Single substitutions in a nanobody against clostridial ribonuclease HII

The target is ribonuclease HII from Clostridia, possibly a single domain of it: MVKLNIVNMNQFLNIVNNSAGTVRLLYPDGRKEPLNHQYTLQRSLRLRHLEAKRSLRLTLEIPNPKDYMNIVLFSIGDC

The starting binder is a nanobody, numbered sequentially along the chain rather than by an antibody scheme: DVQLQASGGGSVQAGGSLRLSCVASQNISDFPLLGWYRQVPGSQRERVALIGPYGTSYAGSVEGRFTISRDNAKNSIYLQMNNLKPEDSAVYYCRAAEEGSYWGQGTQVTVSS

Structure prediction before any mutation:
Amino acid sequence: MVKLNIVNMNQFLNIVNNSAGTVRLLYPDGRKEPLNHQYTLQRSLRLRHLEAKRSLRLTLEIPNPKDYMNIVLFSIGDC
Amino acid sequence: DVQLQASGGGSVQAGGSLRLSCVASQNISDFPLLGWYRQVPGSQRERVALIGPYGTSYAGSVEGRFTISRDNAKNSIYLQMNNLKPEDSAVYYCRAAEEGSYWGQGTQVTVSS
Repeated sequence: MVKLNIVNMNQFLNIVNNSAGTVRLLYPDGRKEPLNHQYTLQRSLRLRHLEAKRSLRLTLEIPNPKDYMNIVLFSIGDC
Repeated sequence: DVQLQASGGGSVQAGGSLRLSCVASQNISDFPLLGWYRQVPGSQRERVALIGPYGTSYAGSVEGRFTISRDNAKNSIYLQMNNLKPEDSAVYYCRAAEEGSYWGQGTQVTVSS
């Protein structure tokens, strides 16, 4: 799992939707939910992101290696 | 917080090999991303190799020649550079990345033709 601070939520969700594997959102109680193409969940994340002044921390499970690199590099920045 | 020390640079002839090391002052096992970058004067720092919990990624220009590895017990990452070319000459920087980034001081690699 990985904790990321999401600044550009729209582009983050676009990357997740184009991922080869399933990206899951992890909750503090241990629940996991698929995020890819889950548009009701994604809409709620966009709202939470706006309420958090466009900086929302998420905990994710990204087991596909290429997806992991793409998502983490996007979120942290590539130099 | 985290201090990184890069070493192992030097001068070699084309076709030669070098192994870079980067030692962290703290546990590196929880960082989302660790890697090596390089920079020639007048250019932007470029990504060379990355290592995460599920695998590695390489710049196309070094794939097949360079290998990134890690040793969590020694809080270290490594870059094995084989079949070096003059265009590989640069200052090499290690990176430990999370919300912010920690960078090592560079180590110079110079490859003569």

Every structure and binding outcome described here is a computational prediction, not a measurement.

The first mutant changes the binder's Leu50 to Arg, in CDR2, and its predicted binding is weaker than that of the incumbent, the best design so far and here the starting one. Leu50 rests against the target's Met69 and Leu73, two nonpolar helix residues. The mutant has no reliable placement on the target, but a long, charged side chain is plausibly a poor fit for this surface. The substitution is dropped.

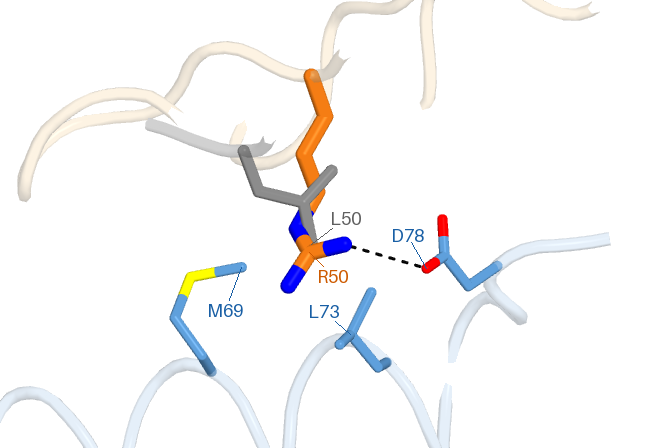
Leu50 to Arg beside the target's Met69, Leu73 and Asp78, with the old side chain in gray, the new one in orange and target residues in blue. These views use one predicted model apiece and draw its polar contacts as dashes; a bond that most other predictions lack is treated as absent in the text.

When Gly52 to Asp is modelled, also in CDR2, the complex is strongly destabilized. Gly52 only grazes the target's Tyr68 and Met69, and the mutant settles into no dependable binding geometry. Glycine takes up little room and permits backbone angles that other residues resist, so the loop may need either property here.

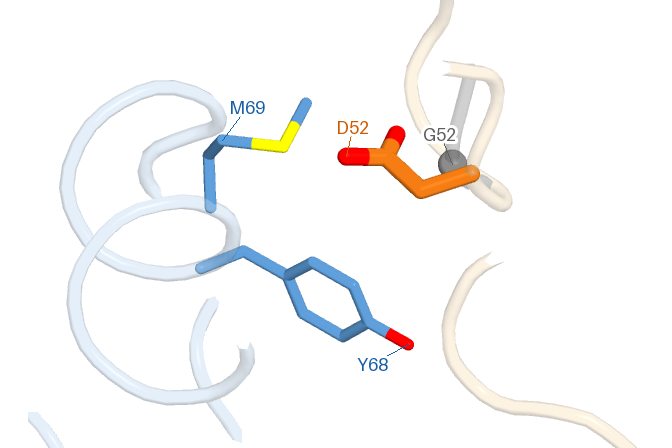
Gly52 to Asp, with the target's Tyr68 and Met69.

Grafting Gly55 to Asp onto the incumbent leaves its predicted grip on the target about the same. This CDR2 glycine just brushes the target's Met69, whereas aspartate forms a salt bridge with the target's Lys66. Elsewhere, the binder's Pro32, Tyr37 and Tyr54 lose their packing against the target's Ile76, Cys79 and Pro63, respectively. The gain and the losses may cancel, and Gly55 stays.

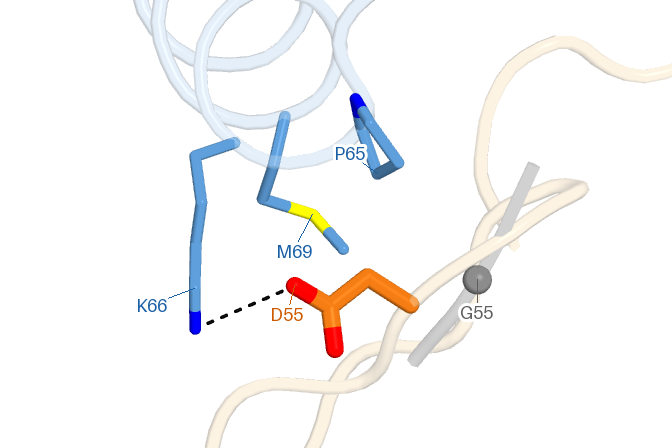
Gly55 to Asp, with the target's Pro65, Lys66 and Met69.

For the Leu50 to Trp mutant, we would expect weaker binding than the incumbent's. Its position on the target is uncertain, so nothing can be said of what replaces leucine's contacts with the target's Met69 and Leu73. Tryptophan and arginine differ in chemistry but are both larger than leucine, which suggests that space is limited.

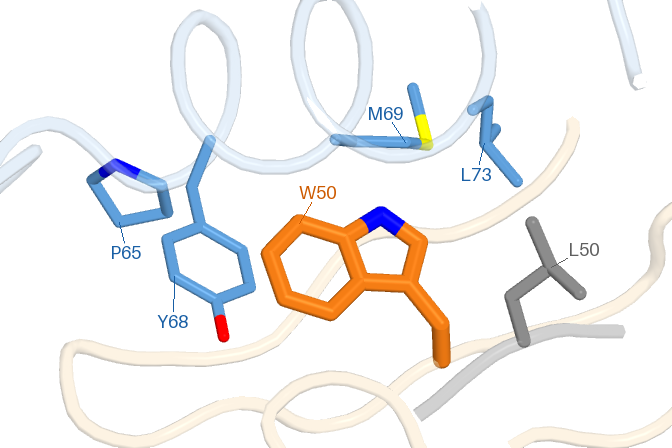
Leu50 to Trp, with the target's Pro65, Tyr68, Met69 and Leu73.

With Leu33 changed to Phe in CDR1, the binder is predicted to hold the target much more loosely. Leu33 fits against Met69, Val72 and Leu73 on one face of a target helix. Phenylalanine is also hydrophobic, yet the mutant yields no trustworthy complex. A broad, rigid ring probably cannot occupy the space that suits a branched aliphatic chain.

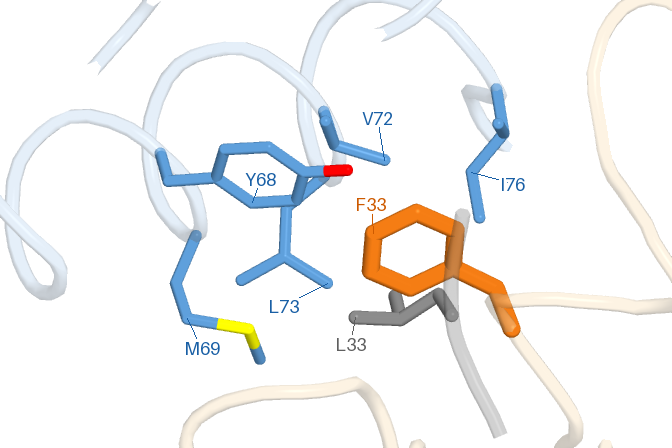
Leu33 to Phe, with the target's Tyr68, Met69, Val72, Leu73 and Ile76.

Predicted binding strength for the Ile51 to Asn mutant is lower than for the incumbent. This CDR2 isoleucine has only glancing contact with the target's Met69, and the mutant cannot be positioned with confidence, so contacts do not explain the loss. Isoleucine here commonly faces a nanobody's own core, and a polar replacement may weaken the loop's support.

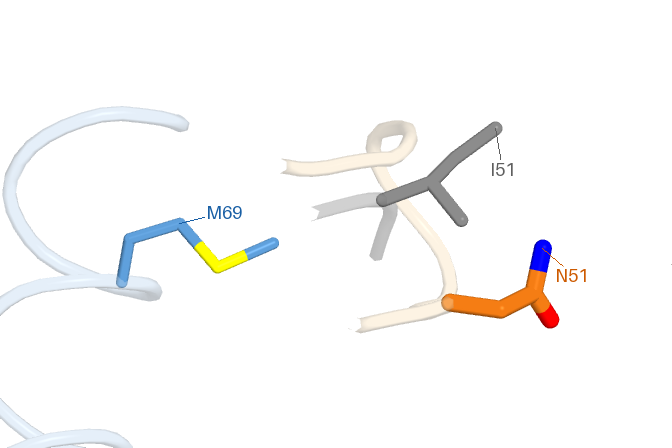
Ile51 to Asn, with the target's Met69.

When Tyr54 to His is modelled in CDR2, the stability of the complex is essentially unaffected. Tyrosine lies across the target's Ile62, Pro63, Pro65 and Tyr68, while the smaller histidine retains only the two prolines. Flat rings stack well on proline, which may be enough to sustain this part of the interface. The incumbent keeps Tyr54.

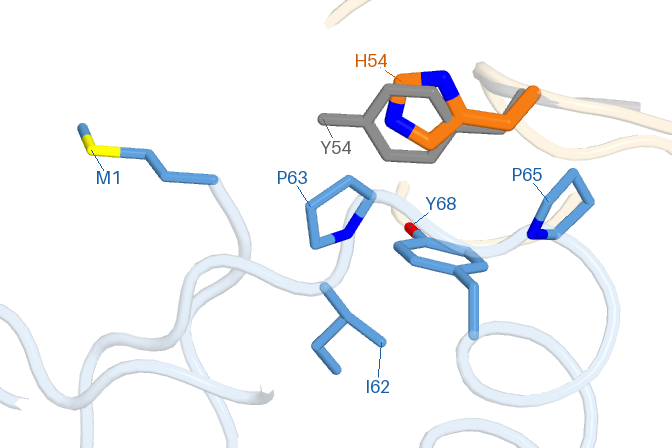
Tyr54 to His, with the target's Ile62, Pro63, Pro65 and Tyr68.

Introducing Leu33 to Pro greatly loosens the incumbent's predicted grip, and no credible bound arrangement emerges. Proline lacks leucine's reach toward the target's Met69, Val72 and Leu73, and it also constrains the backbone. Taken with the phenylalanine result, this suggests that the site needs leucine's shape as well as its hydrophobicity.

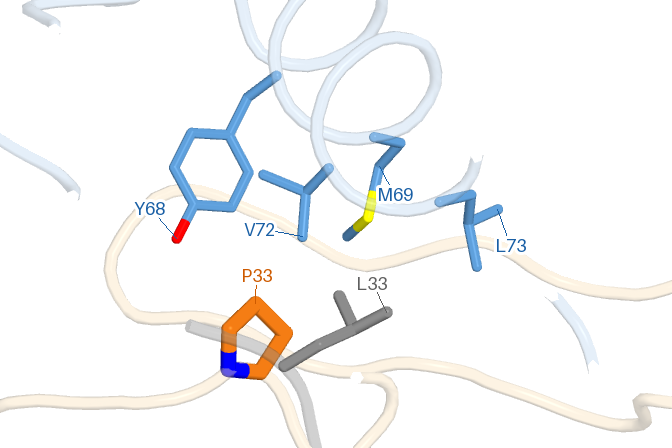
Leu33 to Pro, laid onto the earlier design's pose, with the target's Tyr68, Met69, Val72 and Leu73.

For the Pro53 to Gly mutant, binding is expected to be stronger than the incumbent's. In CDR2, proline's packing against the target's Tyr68 gives way to a hydrogen bond from the glycine backbone to the same residue, although the binder's Leu33 loses contact with the target's Met69. Glycine has the backbone NH that proline lacks and is more flexible, either of which could help the bond form. This mutant becomes the incumbent.

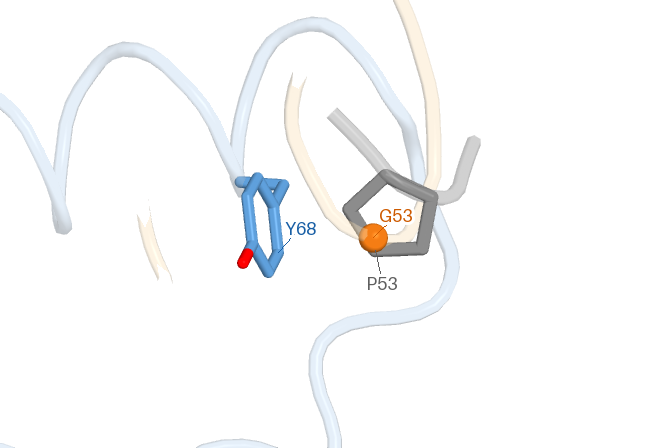
Pro53 to Gly, with the target's Tyr68.

Once Leu50 is changed to Asn, the binder is predicted to bind more tightly. Asparagine keeps the contact with the target's Leu73 but gives up Met69. The binder's Leu33 and Tyr54 gain packing on the target's Ile76 and Pro65, respectively, while its framework Arg47 loses a salt bridge to the target's Asp78. Given the arginine and tryptophan results, a compact side chain may let neighbouring residues seat better. Asn50 is carried forward with Gly53.

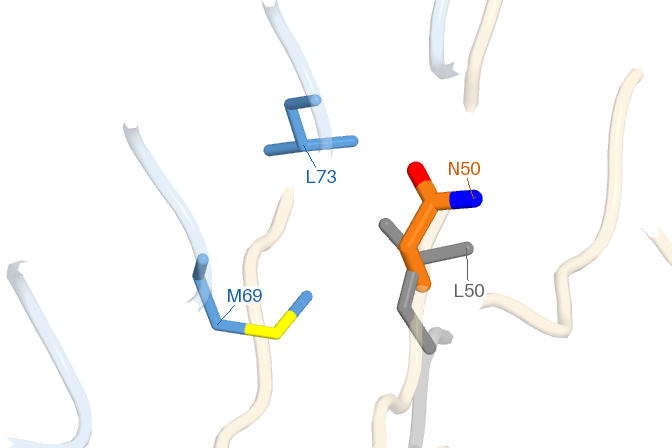
Leu50 to Asn, with the target's Met69 and Leu73.

Computed binding strength for the Gly55 to Leu mutant is roughly level with the incumbent's. Glycine skims the target's Pro65 and Met69, whereas leucine packs against Pro65 and Lys66, and the binder's Glu99 picks up the target's Lys3. However, the target's Tyr68 loses its hydrogen bonds to the backbone of binder residues Pro32 and Gly53, as well as its packing with Tyr54. This appears to be an even trade, and it is not kept.

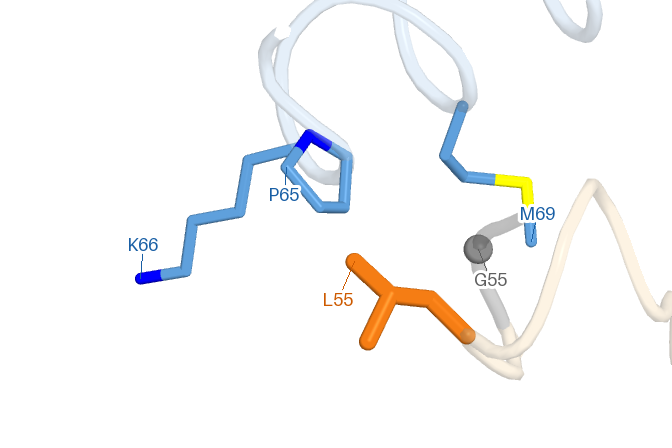
Gly55 to Leu, with the target's Pro65, Lys66 and Met69.

When Arg95 to Leu is modelled in CDR3, the complex is destabilized. Arginine hydrogen-bonds to the backbone of the target's Ile76 and Gly77, where the helix runs into the terminal tail. Leucine makes no lasting contact with the target. It is shorter and has no side-chain donors for backbone carbonyls, which likely accounts for the loss.

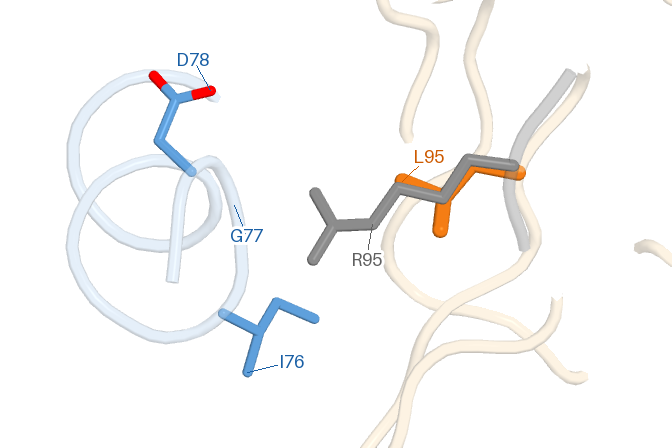
Arg95 to Leu, with the target's Ile76, Gly77 and Asp78.

Grafting Gly52 to Pro onto the incumbent sharply weakens its predicted grip. Proline presses against the target's Tyr68, which glycine scarcely reaches, and the binder's Leu33 and Asn50 gain contact with the target's Met69. Yet Asn50 leaves the target's Leu73, Tyr54 leaves its Pro65, and the Gly53 hydrogen bond to its Tyr68 disappears. As with aspartate, a side chain here seems to disturb how CDR2 sits.

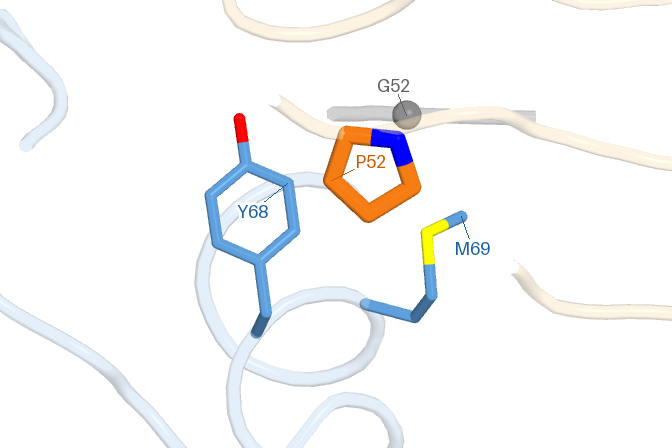
Gly52 to Pro, with the target's Tyr68 and Met69.

For the Pro32 to Leu mutant, we would expect binding to fall below the incumbent's. Both residues pack against the target's Val2 and Ile76, but only proline has the backbone hydrogen bond to the target's Tyr68. Its ring may hold CDR1 in the shape that this bond requires, something a flexible hydrophobic side chain cannot do.

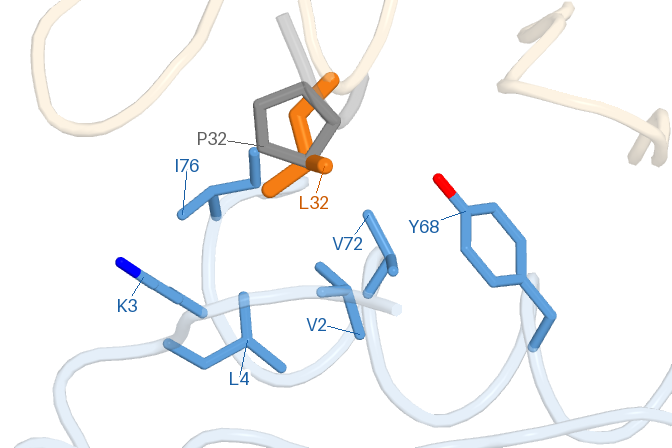
Pro32 to Leu, with the target's Val2, Tyr68, Val72 and Ile76.

With Ser57 changed to Pro in CDR2, the binder is predicted to bind far more loosely. The serine lies against the target's Met69, and the mutant has no well-defined placement. Proline removes a backbone NH and restricts the chain, so local distortion seems a likelier cause than the loss of one small contact.

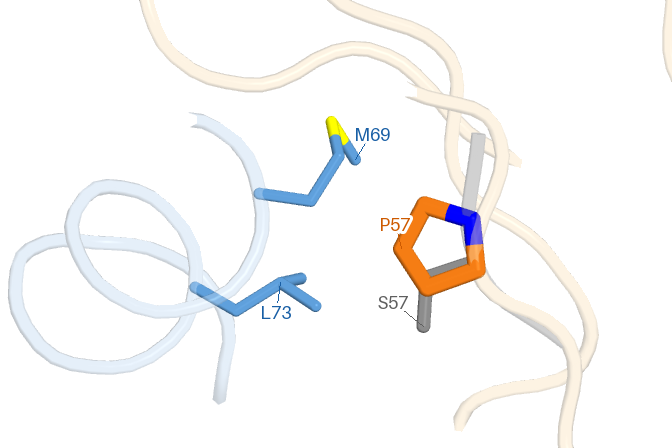
Ser57 to Pro, laid onto the earlier design's pose, with the target's Met69 and Leu73.

Predicted binding strength for the Gly55 to Trp mutant is far below the incumbent's. Glycine sits just within reach of the target's Pro65 and Met69, and with tryptophan no reliable complex is found. Since aspartate and leucine are tolerated here, the much larger indole ring probably exceeds the available room.

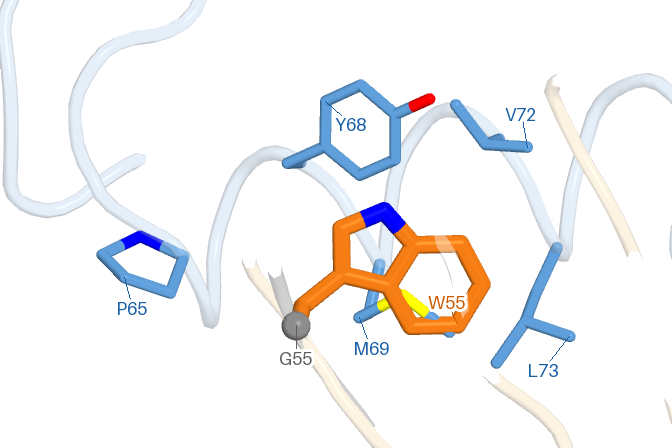
Gly55 to Trp, laid onto the earlier design's pose, with the target's Pro65, Tyr68, Met69, Val72 and Leu73.

When Gly55 to Glu is modelled, the complex loses stability. Glutamate lies against the target's Pro65, Lys66 and Met69 without forming the salt bridge seen with aspartate, and the binder's Gly53 loses its hydrogen bond to the target's Tyr68. The leucine mutant loses that bond too at no net cost, so the difference may be an unpaired charge against largely nonpolar surface.

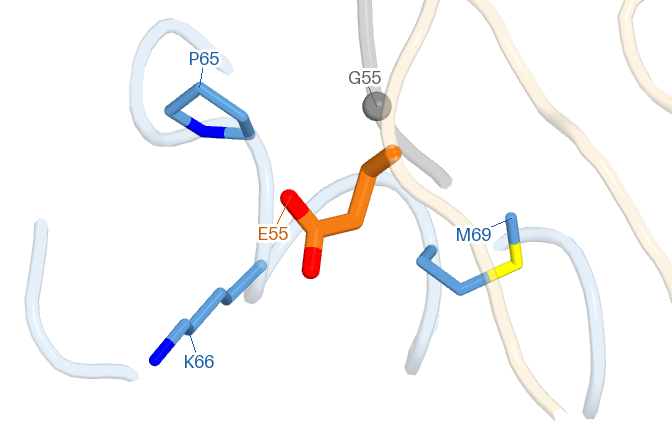
Gly55 to Glu, with the target's Pro65, Lys66 and Met69.

Introducing Glu98 to Ser in CDR3 improves the incumbent's predicted grip. Both residues make only marginal contact with the target's Ile76, so the contacts leave the gain unexplained. Removing a charge near a hydrophobic residue, or a change in the loop's preferred shape, could contribute. Ser98 joins Asn50 and Gly53 in the incumbent.

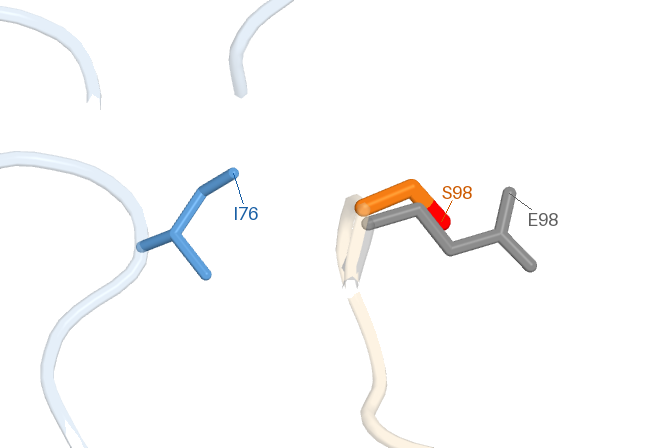
Glu98 to Ser, with the target's Ile76.

For Tyr54 to His, now made on this incumbent, binding is expected to be stronger. Tyrosine packs on the target's Ile62, Pro63, Pro65 and Tyr68 and hydrogen-bonds to the Ile62 backbone. Histidine gives up the Ile62 packing, keeps the rest and adds a hydrogen bond to the backbone of the target's Pro63. The same substitution is neutral in the starting design, so the intervening changes may position the ring better for these bonds. His54 is kept.

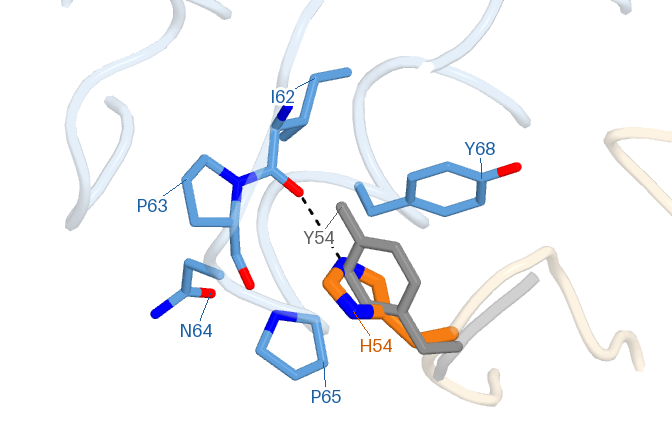
Tyr54 to His, with the target's Ile62, Pro63, Asn64, Pro65 and Tyr68.

The best design overall combines Leu50 to Asn, Pro53 to Gly, Tyr54 to His and Glu98 to Ser. It has a confidently modelled interface and is predicted to bind far more strongly than the starting design.

Its sequence is: DVQLQASGGGSVQAGGSLRLSCVASQNISDFPLLGWYRQVPGSQRERVANIGGHGTSYAGSVEGRFTISRDNAKNSIYLQMNNLKPEDSAVYYCRAASEGSYWGQGTQVTVSS

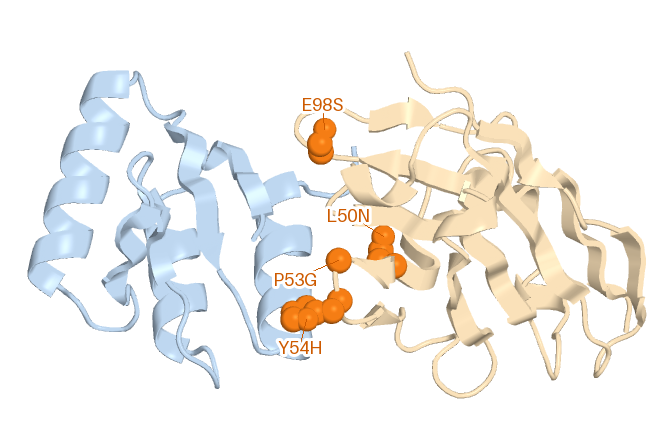
The whole final complex, with the target in pale blue, the binder in pale orange and the side chains that differ from the start as orange spheres.

The predictions favor a binder that fits closely along the target's helix from Pro65 to Ile76 and hydrogen-bonds to the backbone on either side. In the binder, leucine at 33 covers the target's Val72, Leu73 and Ile76, while a compact residue at 50 and Ser57 meet its Leu73 and Met69. Proline at 32 and glycine at 53 each offer a backbone hydrogen bond to the target's Tyr68. At one end, the preferred residue at binder position 54 is a small polar ring that stacks on the target's prolines and bonds to its loop backbone. At the other, the binder's Arg95 supplies a long donor for the backbone of the target's Gly77 and Cys79. The binder's Glu99 also pairs with the target's Arg57, though no mutant tests this contact.

Within the binder, the predictions also favor glycine at 52, isoleucine at 51 and serine over glutamate at 98. They disfavor large side chains at 33, 50 and 55, glutamate at 55, proline at 33, 52 and 57, and leucine at 32 or 95. Small residues that let the loops settle against this target generally fare better in the models than larger ones that add surface.